Side-chain edits to a minibinder against a YwpF-like protein

The site on the YwpF-like protein from Bacillaceae poses a problem of mixed chemistry. Its strands display leucines and a valine among threonines and charged side chains, so a binder has to cover nonpolar surface without stripping water from polar groups that then have no partner.

The target sequence is: MKTFKLVDLKLRFDEEKEAPPEEIPLIDGLVVNREDGENSWLIEALIPDNFQSYFQTLLDADEKKKVFVTISKKTNAPAQILARVKTITPLEPNISILLDGRLLTSRPVHDPAELLQTLMEQGLAKEGLMVEFKKRMQERKETTKL

The starting minibinder, 65 residues long, is: MTIEEMIEVAKKRAPSAANYFRIYKNTGDKNALKRGQIIAKYAFPGDERIDIDEVIAAAERLLAQ

This is the structural model for those sequences.
């Protein structure tokens, strides 16, 4: 079992197709990699209590939510976790949320055709598809410069 | 169970919870104690947590003070 500092947490409050992930204000946080061969991650986040009703809705429905988690340094690439809310603990003026989930393994995007197929599977079409494809190809060029 | 005993039991199975309990011991910060209890409670599947259940209960008693 390994622990890491949680330094950034993002998610989409609204699952509209082209909404970017929104940053949740993070006072403090911790990530536990259980090292169980299942890519099992436990995420504890201390966040402002105005988020309580949103996360309570996810908890009550036992709804899985994709979250974007950055560990150790803000410059690290975010990990995508498919998680559910396990508990919400009032620690006024904040809440501690506990997320339990699994790391989503994305293939490295080395093939433009695979990137395009992925974006189409997300429901992007026509101009929306081309905009995101161009953006992701530009990000890939910047990574490859290393 | 004392805070020192809670730390010793947690160190092997829930090192993150043990770290939070140490913060509580050194500072009196009850929020750290509560966060440590949360980690200890949910870091393990139910049957794998039998030896940590007394730590969880001891944390609840300290929080009530």
């Amino acid at each position: 079992m390994k622990t890491f500092k949680l330094v950034d947490l993002k998610l989409r409050f609204d699952e509209e197709k082209e909404a970017p992930p929104e940053e949740i204000p993070l006072i403090d946080g911790l990530v536990v990699n259980r090292e169980d061969g299942e890519n099992s991650w436990l995420i504890e986040a201390l966040i402002p209590d105005n988020f309580q009703s949103y996360f309570q809705t996810l908890l009550d429905a036992d709804e899985k939510k994709k979250v974007f988690v950055t560990i150790s340094k803000k410059t690290n690439a975010p990990a995508q976790i498919l998680a559910r809310v396990k508990t919400i603990t009032p620690l006024e003026p904040n809440i501690s949320i506990l997320l339990d989930g699994r790391l989503l393994t994305s293939r490295p995007v080395h093939d433009p055709a695979e990137l395009l197929q992925t974006l189409m599977e997300q429901g992007l079409a026509k101009e929306g598809l081309m905009v995101e494809f161009k953006k992701r190809m530009q990000e890939r060029k910047e990574t490859t410069k290393l | 169970m004392t805070i020192e005993e809670m730390i010793e039991v947690a160190k092997k199975r829930a090192p993150s919870a043990a770290n939070y309990f140490r913060i509580y011991k050194n500072t009196g910060d009850k929020n750290a104690l509560k966060r440590g209890q949360i980690i200890a409670k949910y870091a393990f599947p139910g049957d794998e947590r039998i030896d940590i259940d007394e730590v969880i209960a001891a944390a609840e008693r300290l929080l009530a003070q």

Structures and outcomes alike are computed, with a prediction rather than an assay behind each verdict. Each variant is made from, and compared with, the best design so far, called the incumbent.

The first edit is A17->I, in the binder's second helix. The starting design has no reliable placement on the target, so the alanine has no assignable contacts. Should the binder carry this edit, its predicted affinity rises sharply. The isoleucine only grazes target L30, which hardly explains so large a gain, though its bulk may help settle the binder's helices into a shape that fits. This variant becomes the incumbent.

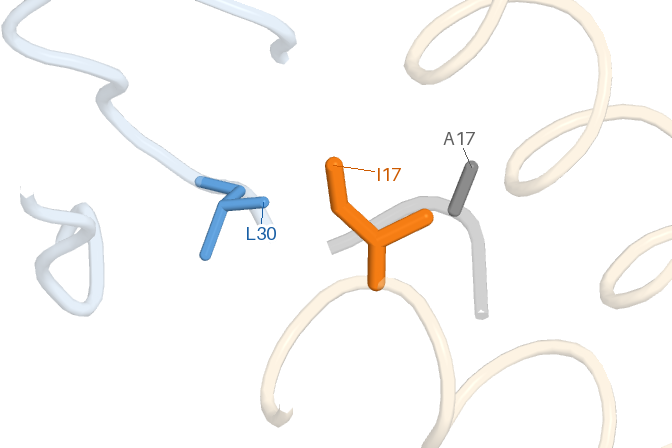
Binder edit A17->I beside target L30, with the old side chain gray, the new one orange and target residues blue. Here and below, any dashes link polar atoms that lie close in one sampled model; the description keeps to bonds found in a majority of the models.

R35->F, in the third helix, replaces an arginine that forms salt bridges with target D28 and E44 and lies against target L46 and L91. In the event of this edit, affinity is expected to decrease steeply. The variant has no dependable bound arrangement and is dropped. A phenyl ring could cover leucines, but it probably leaves the two carboxylates without a partner.

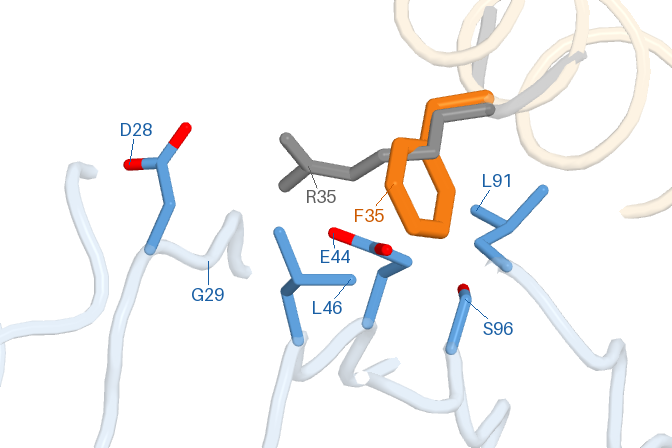
R35->F laid onto the earlier design's pose, with target D28, E44, L46 and L91.

Y42->H alters a third-helix tyrosine that rests on target L42, K86, T87 and L98 and makes a backbone hydrogen bond to target R34. The computed verdict is neutral, so the tyrosine stays. Histidine keeps the bond and both leucine contacts, suggesting that the reach to target K86 and T87 adds little.

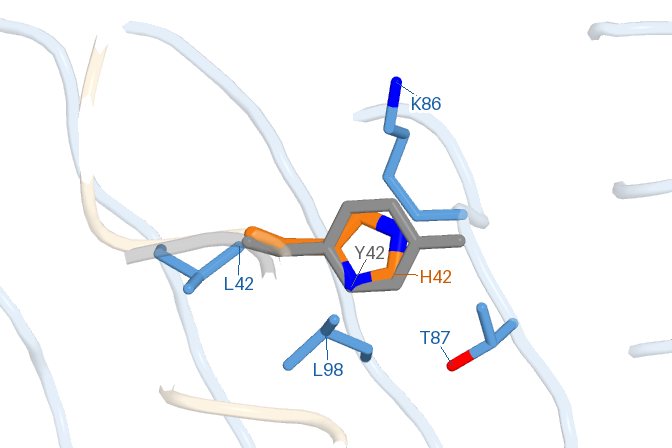
Y42->H with target L42, K86, T87 and L98.

N31->D puts a negative charge on a third-helix residue that touches target L91. Predicted affinity after the edit is unchanged, and the incumbent stands. Aspartate, nearly the same shape as asparagine, meets the same leucine, so the amide seems dispensable.

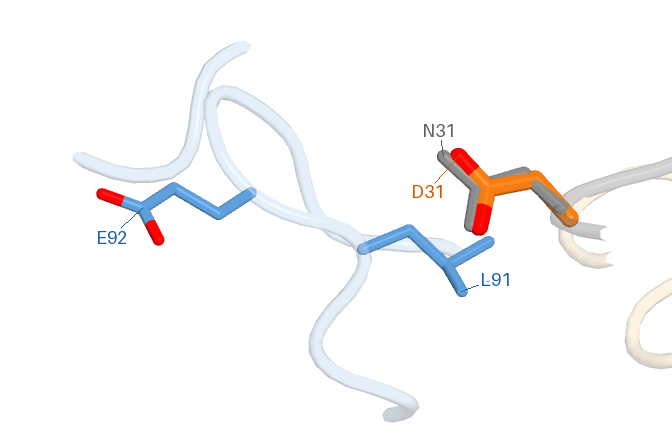
N31->D near target L91 and E92.

R35->H and F44->I come together, changing the arginine paired with target D28 and E44 and a third-helix phenylalanine lying against target M1. If both are applied, modelled binding goes down sharply, and neither is kept. The binder again has no trustworthy placement. Histidine is short and mostly uncharged, so lost salt bridges would fit both this result and R35->F, although the effect of F44->I cannot be separated.

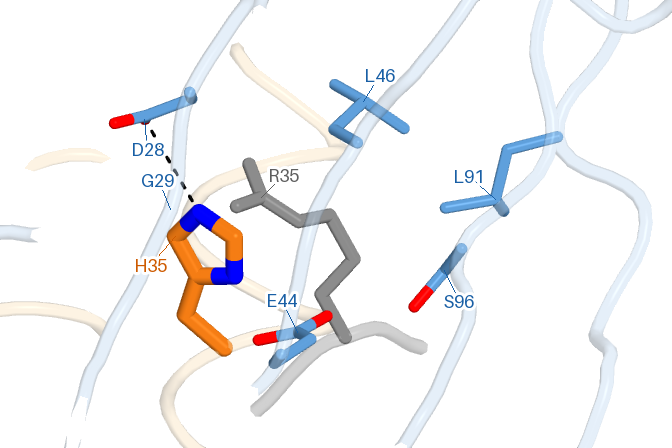
R35->H with target D28, E44, L46 and L91.

P45->L replaces a proline, in the loop after the third helix, that has no lasting contact with the target. Should the binder carry leucine here, its predicted affinity rises, and the edit is carried forward. The new residue's backbone hydrogen-bonds to target R34. Elsewhere, binder Y20 gains a hydrogen bond to target E44, while binder I38 and I39 reach target T87 and V32, respectively. Proline restricts the backbone and lacks an amide hydrogen, so removing it plausibly frees the loop to bond and the helices to seat more closely.

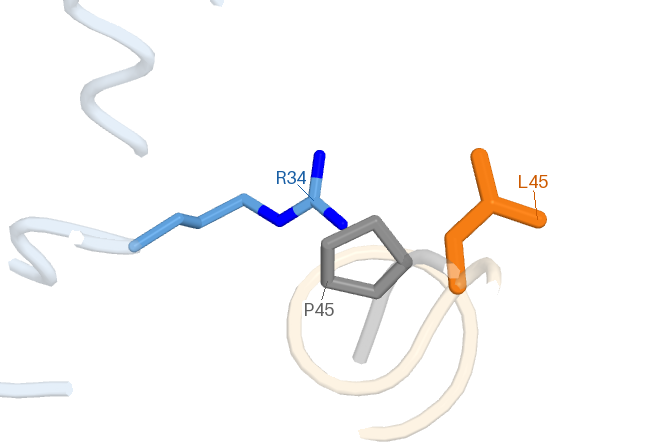
P45->L beside target R34.

I39->K exchanges a third-helix isoleucine that sits against target L30, V32 and E44. With lysine there, affinity is expected to decrease greatly, so the isoleucine stays. Lysine makes a salt bridge with target E44 but gives up V32, and binder Y20 loses its hydrogen bond to that same glutamate. Contacts at binder S16 and I38 also change. The new ion pair probably cannot repay the cost of burying a charge on a nonpolar patch.

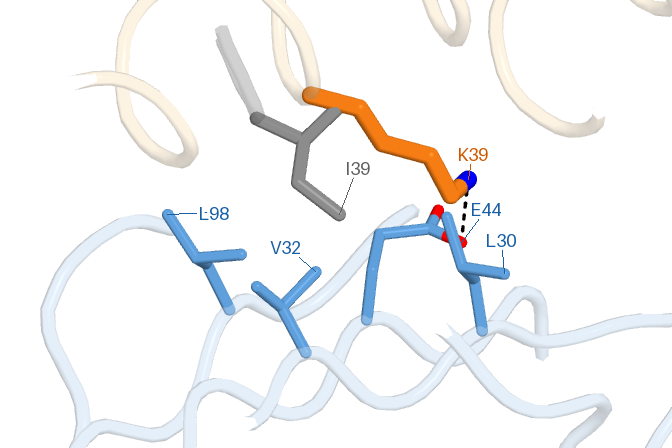
I39->K with target L30, V32, E44 and L98.

I38->V is paired with L45->I. In the incumbent, I38 touches target T87 and L98, and L45 makes the backbone bond to target R34. The computed verdict is a loss, and both edits are discarded. The shorter valine only brushes target T87, T89 and L98, and binder residues 43 and 45 both lose their backbone bonds to target R34. Thinner packing, a loop constrained by isoleucine's branching close to the backbone, or both could be responsible.

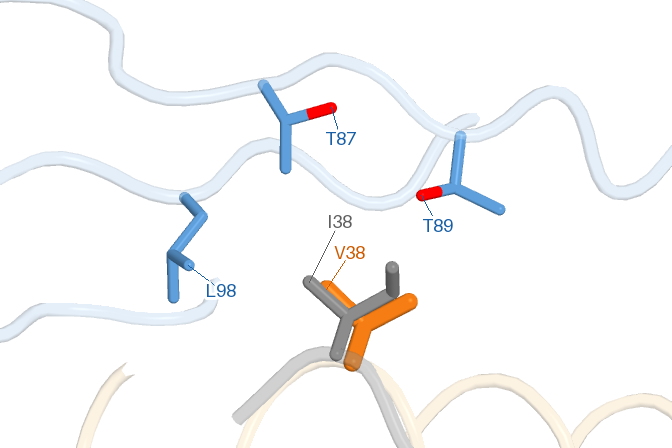
I38->V with target T87, T89 and L98.

L45->E puts an acid in place of the loop leucine whose backbone bonds to target R34. Predicted affinity afterward is about the same, and leucine is retained. Glutamate preserves the bond, while binder R35 loses some packing against target D28. The loop's contribution appears to come from its main chain.

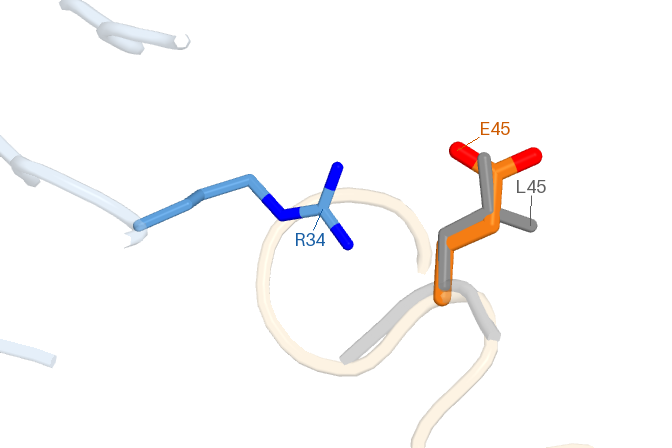
L45->E beside target R34.

R13->L and L45->I change a first-helix arginine that skims target M1 and the leucine bonded to target R34. If the pair is applied, modelled binding goes down, leaving the incumbent in place. Binder L13 still skims the methionine, while I45 touches target R34 without the backbone bond. Both variants containing I45 lose that bond and fare worse, which casts suspicion on isoleucine, though neither tests it alone.

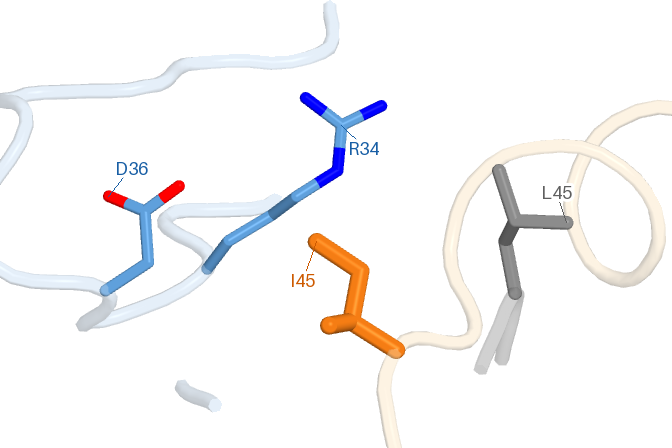
L45->I near target R34 and D36, with the old binder laid onto the new pose.

A10->V comes with S16->D. The first-helix alanine has no persistent target contact, while the second-helix serine hydrogen-bonds to target T3 and touches target L30. Should the binder carry both edits, its predicted affinity rises, and this variant becomes the incumbent. Aspartate keeps the serine's contacts, and valine stays off the interface. Binder R35 trades packing against target D28 for S96, and binder K34 leaves target L91. These shifts do not clearly explain the gain. Valine might improve internal packing, or aspartate might stabilize the start of its helix, but neither edit is isolated.

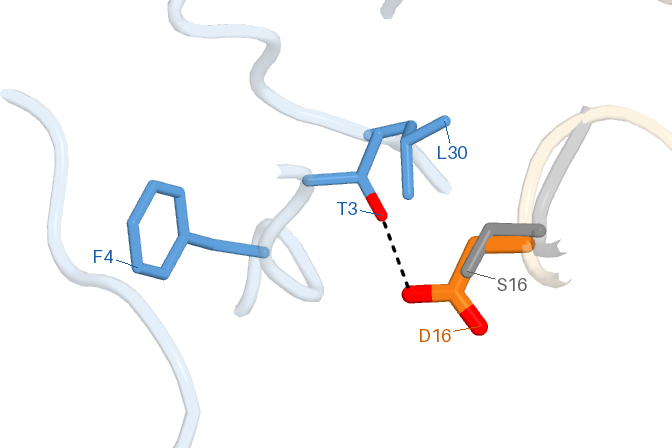
S16->D with target T3, F4 and L30.

I17->L and I38->F replace isoleucines that now contact target T3 and L98, respectively. In the event of both edits, affinity is expected to decrease, so the isoleucines remain. Leucine shifts to target L30, and phenylalanine, despite its size, makes only glancing contact with target T87, T89 and L98. Binder Y20 loses packing against target E44, as does binder I39 against target V32. A poorer fit of shapes seems likely, arising from either edit or both.

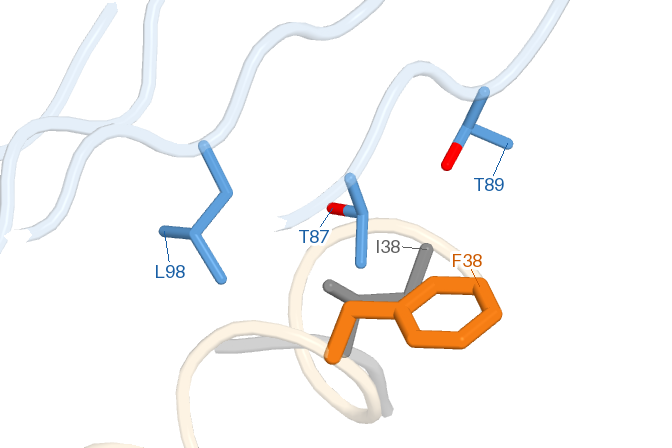
I38->F with target T87, T89 and L98.

D16->G removes the side chain of a residue that hydrogen-bonds to target T3 and lies against target T3 and L30. The computed verdict is neutral, and aspartate stays. Glycine bonds to the threonine through its backbone, binder I39 gains target L98, and binder Y20 loses packing against target E44. The carboxylate thus seems unnecessary, which hints, without proving it, that binder V10 contributes to the earlier gain.

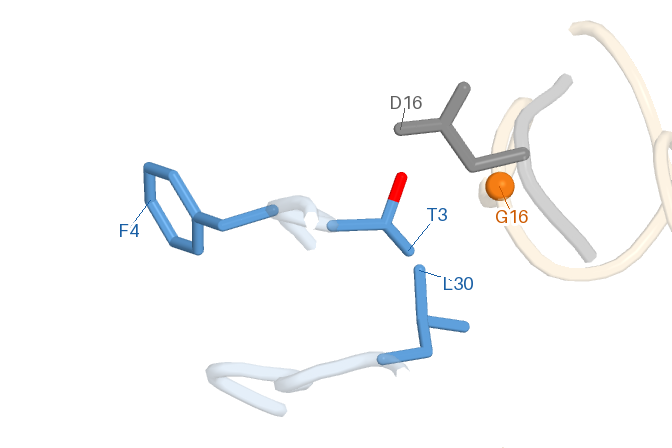
D16->G with target T3, F4 and L30.

Q37->I and L45->R alter a third-helix glutamine with no regular target partner and the loop leucine bonded to target R34. Predicted affinity after these edits is essentially unchanged, and neither is adopted. Binder I37 remains off the interface. The arginine keeps the backbone bond and forms a salt bridge with target D100, but it also lies against the positively charged target R34, so attraction and repulsion may cancel.

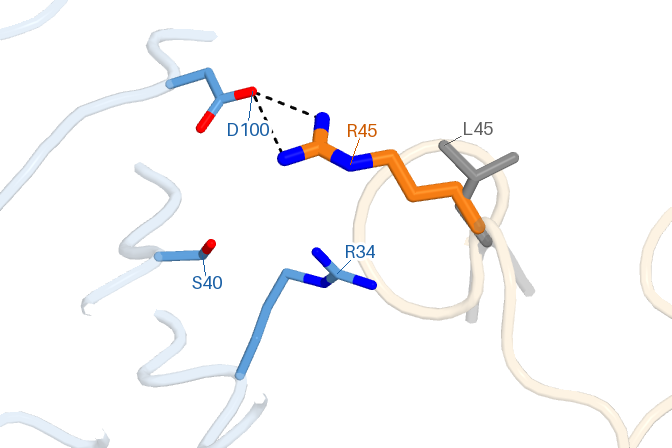
L45->R with target R34, S40 and D100.

N31->K lengthens the side chain that touches target L91 and makes it positive. If it is applied, modelled binding stays flat, and asparagine is retained. Lysine keeps that contact and adds a hydrogen bond to the backbone of target E92, while binder R35 loses target S96. A bond from so flexible a side chain may gain little over bonding to water.

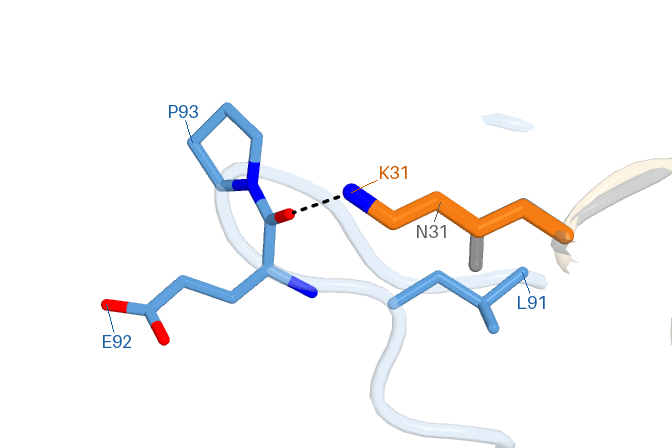
N31->K with target L91, E92 and P93.

L45->D brings a short acid to the loop position whose backbone bonds to target R34. Should the binder carry it, predicted affinity holds steady, and the incumbent is unchanged. The bond persists, as it does with glutamate and arginine, supporting the view that backbone geometry matters more here than charge.

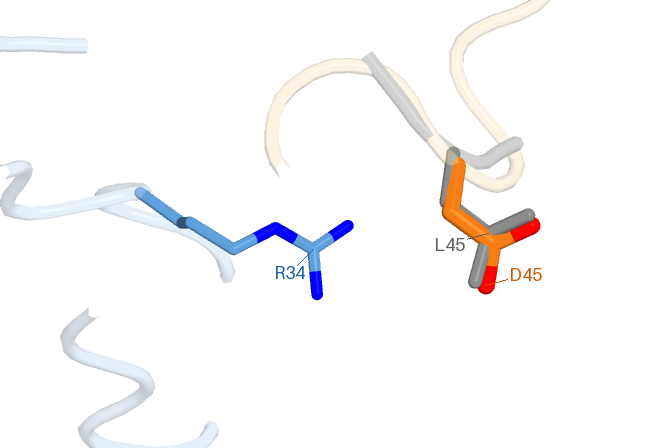
L45->D beside target R34.

I17->Y substitutes a large aromatic residue for the isoleucine resting against target T3. In that event, affinity is expected to decrease sharply, and the edit is not kept. Tyrosine finds no stable target contact, and binder A14, Y20 and R35 lose packing against target M1, E44 and S96, respectively. Given the large gain over alanine, this position seems to need a medium-sized side chain, with the ring probably too bulky to fit.

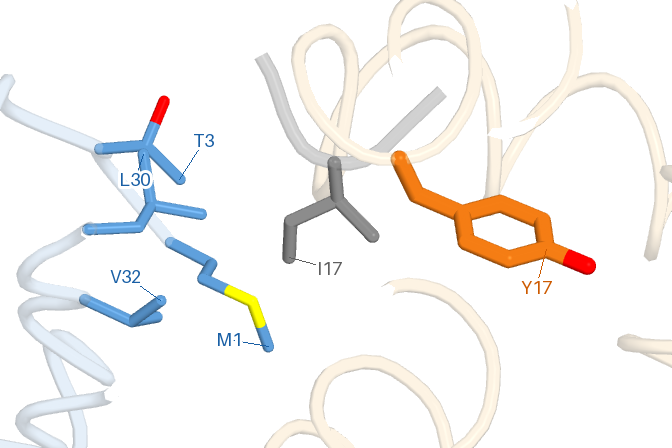
I17->Y with target M1, T3, L30 and V32.

The best design overall carries A10->V, S16->D, A17->I and P45->L. It is predicted to bind far better than the start, with a confidently modelled interface. Its sequence is: MTIEEMIEVVKKRAPDIANYFRIYKNTGDKNALKRGQIIAKYAFLGDERIDIDEVIAAAERLLAQ

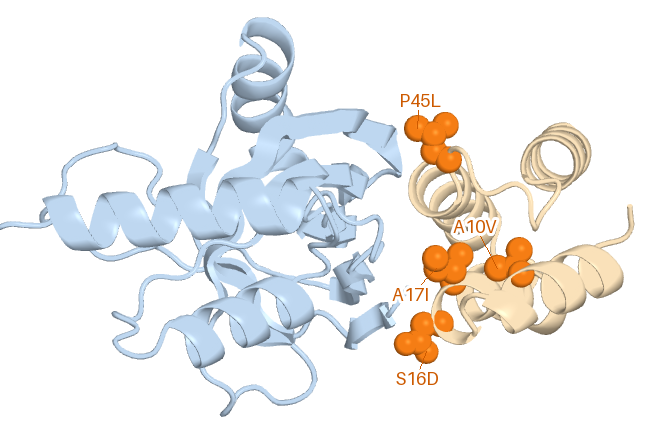
The final complex, with the target pale blue, the binder pale orange and side chains that differ from the start as orange spheres.

The predictions favor a binder that lays its third helix across the target's strands and matches their chemistry locally. Binder position 35 calls for arginine, which pairs with target D28 and E44 while covering nearby leucines. Position 39 suits isoleucine, against target L30 and V32, and nearby binder Y20 supplies another hydrogen bond to target E44. Isoleucine is also the best residue tried at position 17 and the cautious choice at 38, although 38 is only ever changed alongside another edit. At position 42, either tyrosine or histidine covers target L42 and L98.

The predictions also favor backbone hydrogen bonds from binder residues 42, 43 and 45 to target R34. Position 45 accepts leucine or either charge, and positions 16 and 31 tolerate varied side chains. The choices to avoid are proline and probably isoleucine at 45, alanine or tyrosine at 17, an aromatic ring in place of the arginine at 35, and lysine at 39, even though it offers a salt bridge.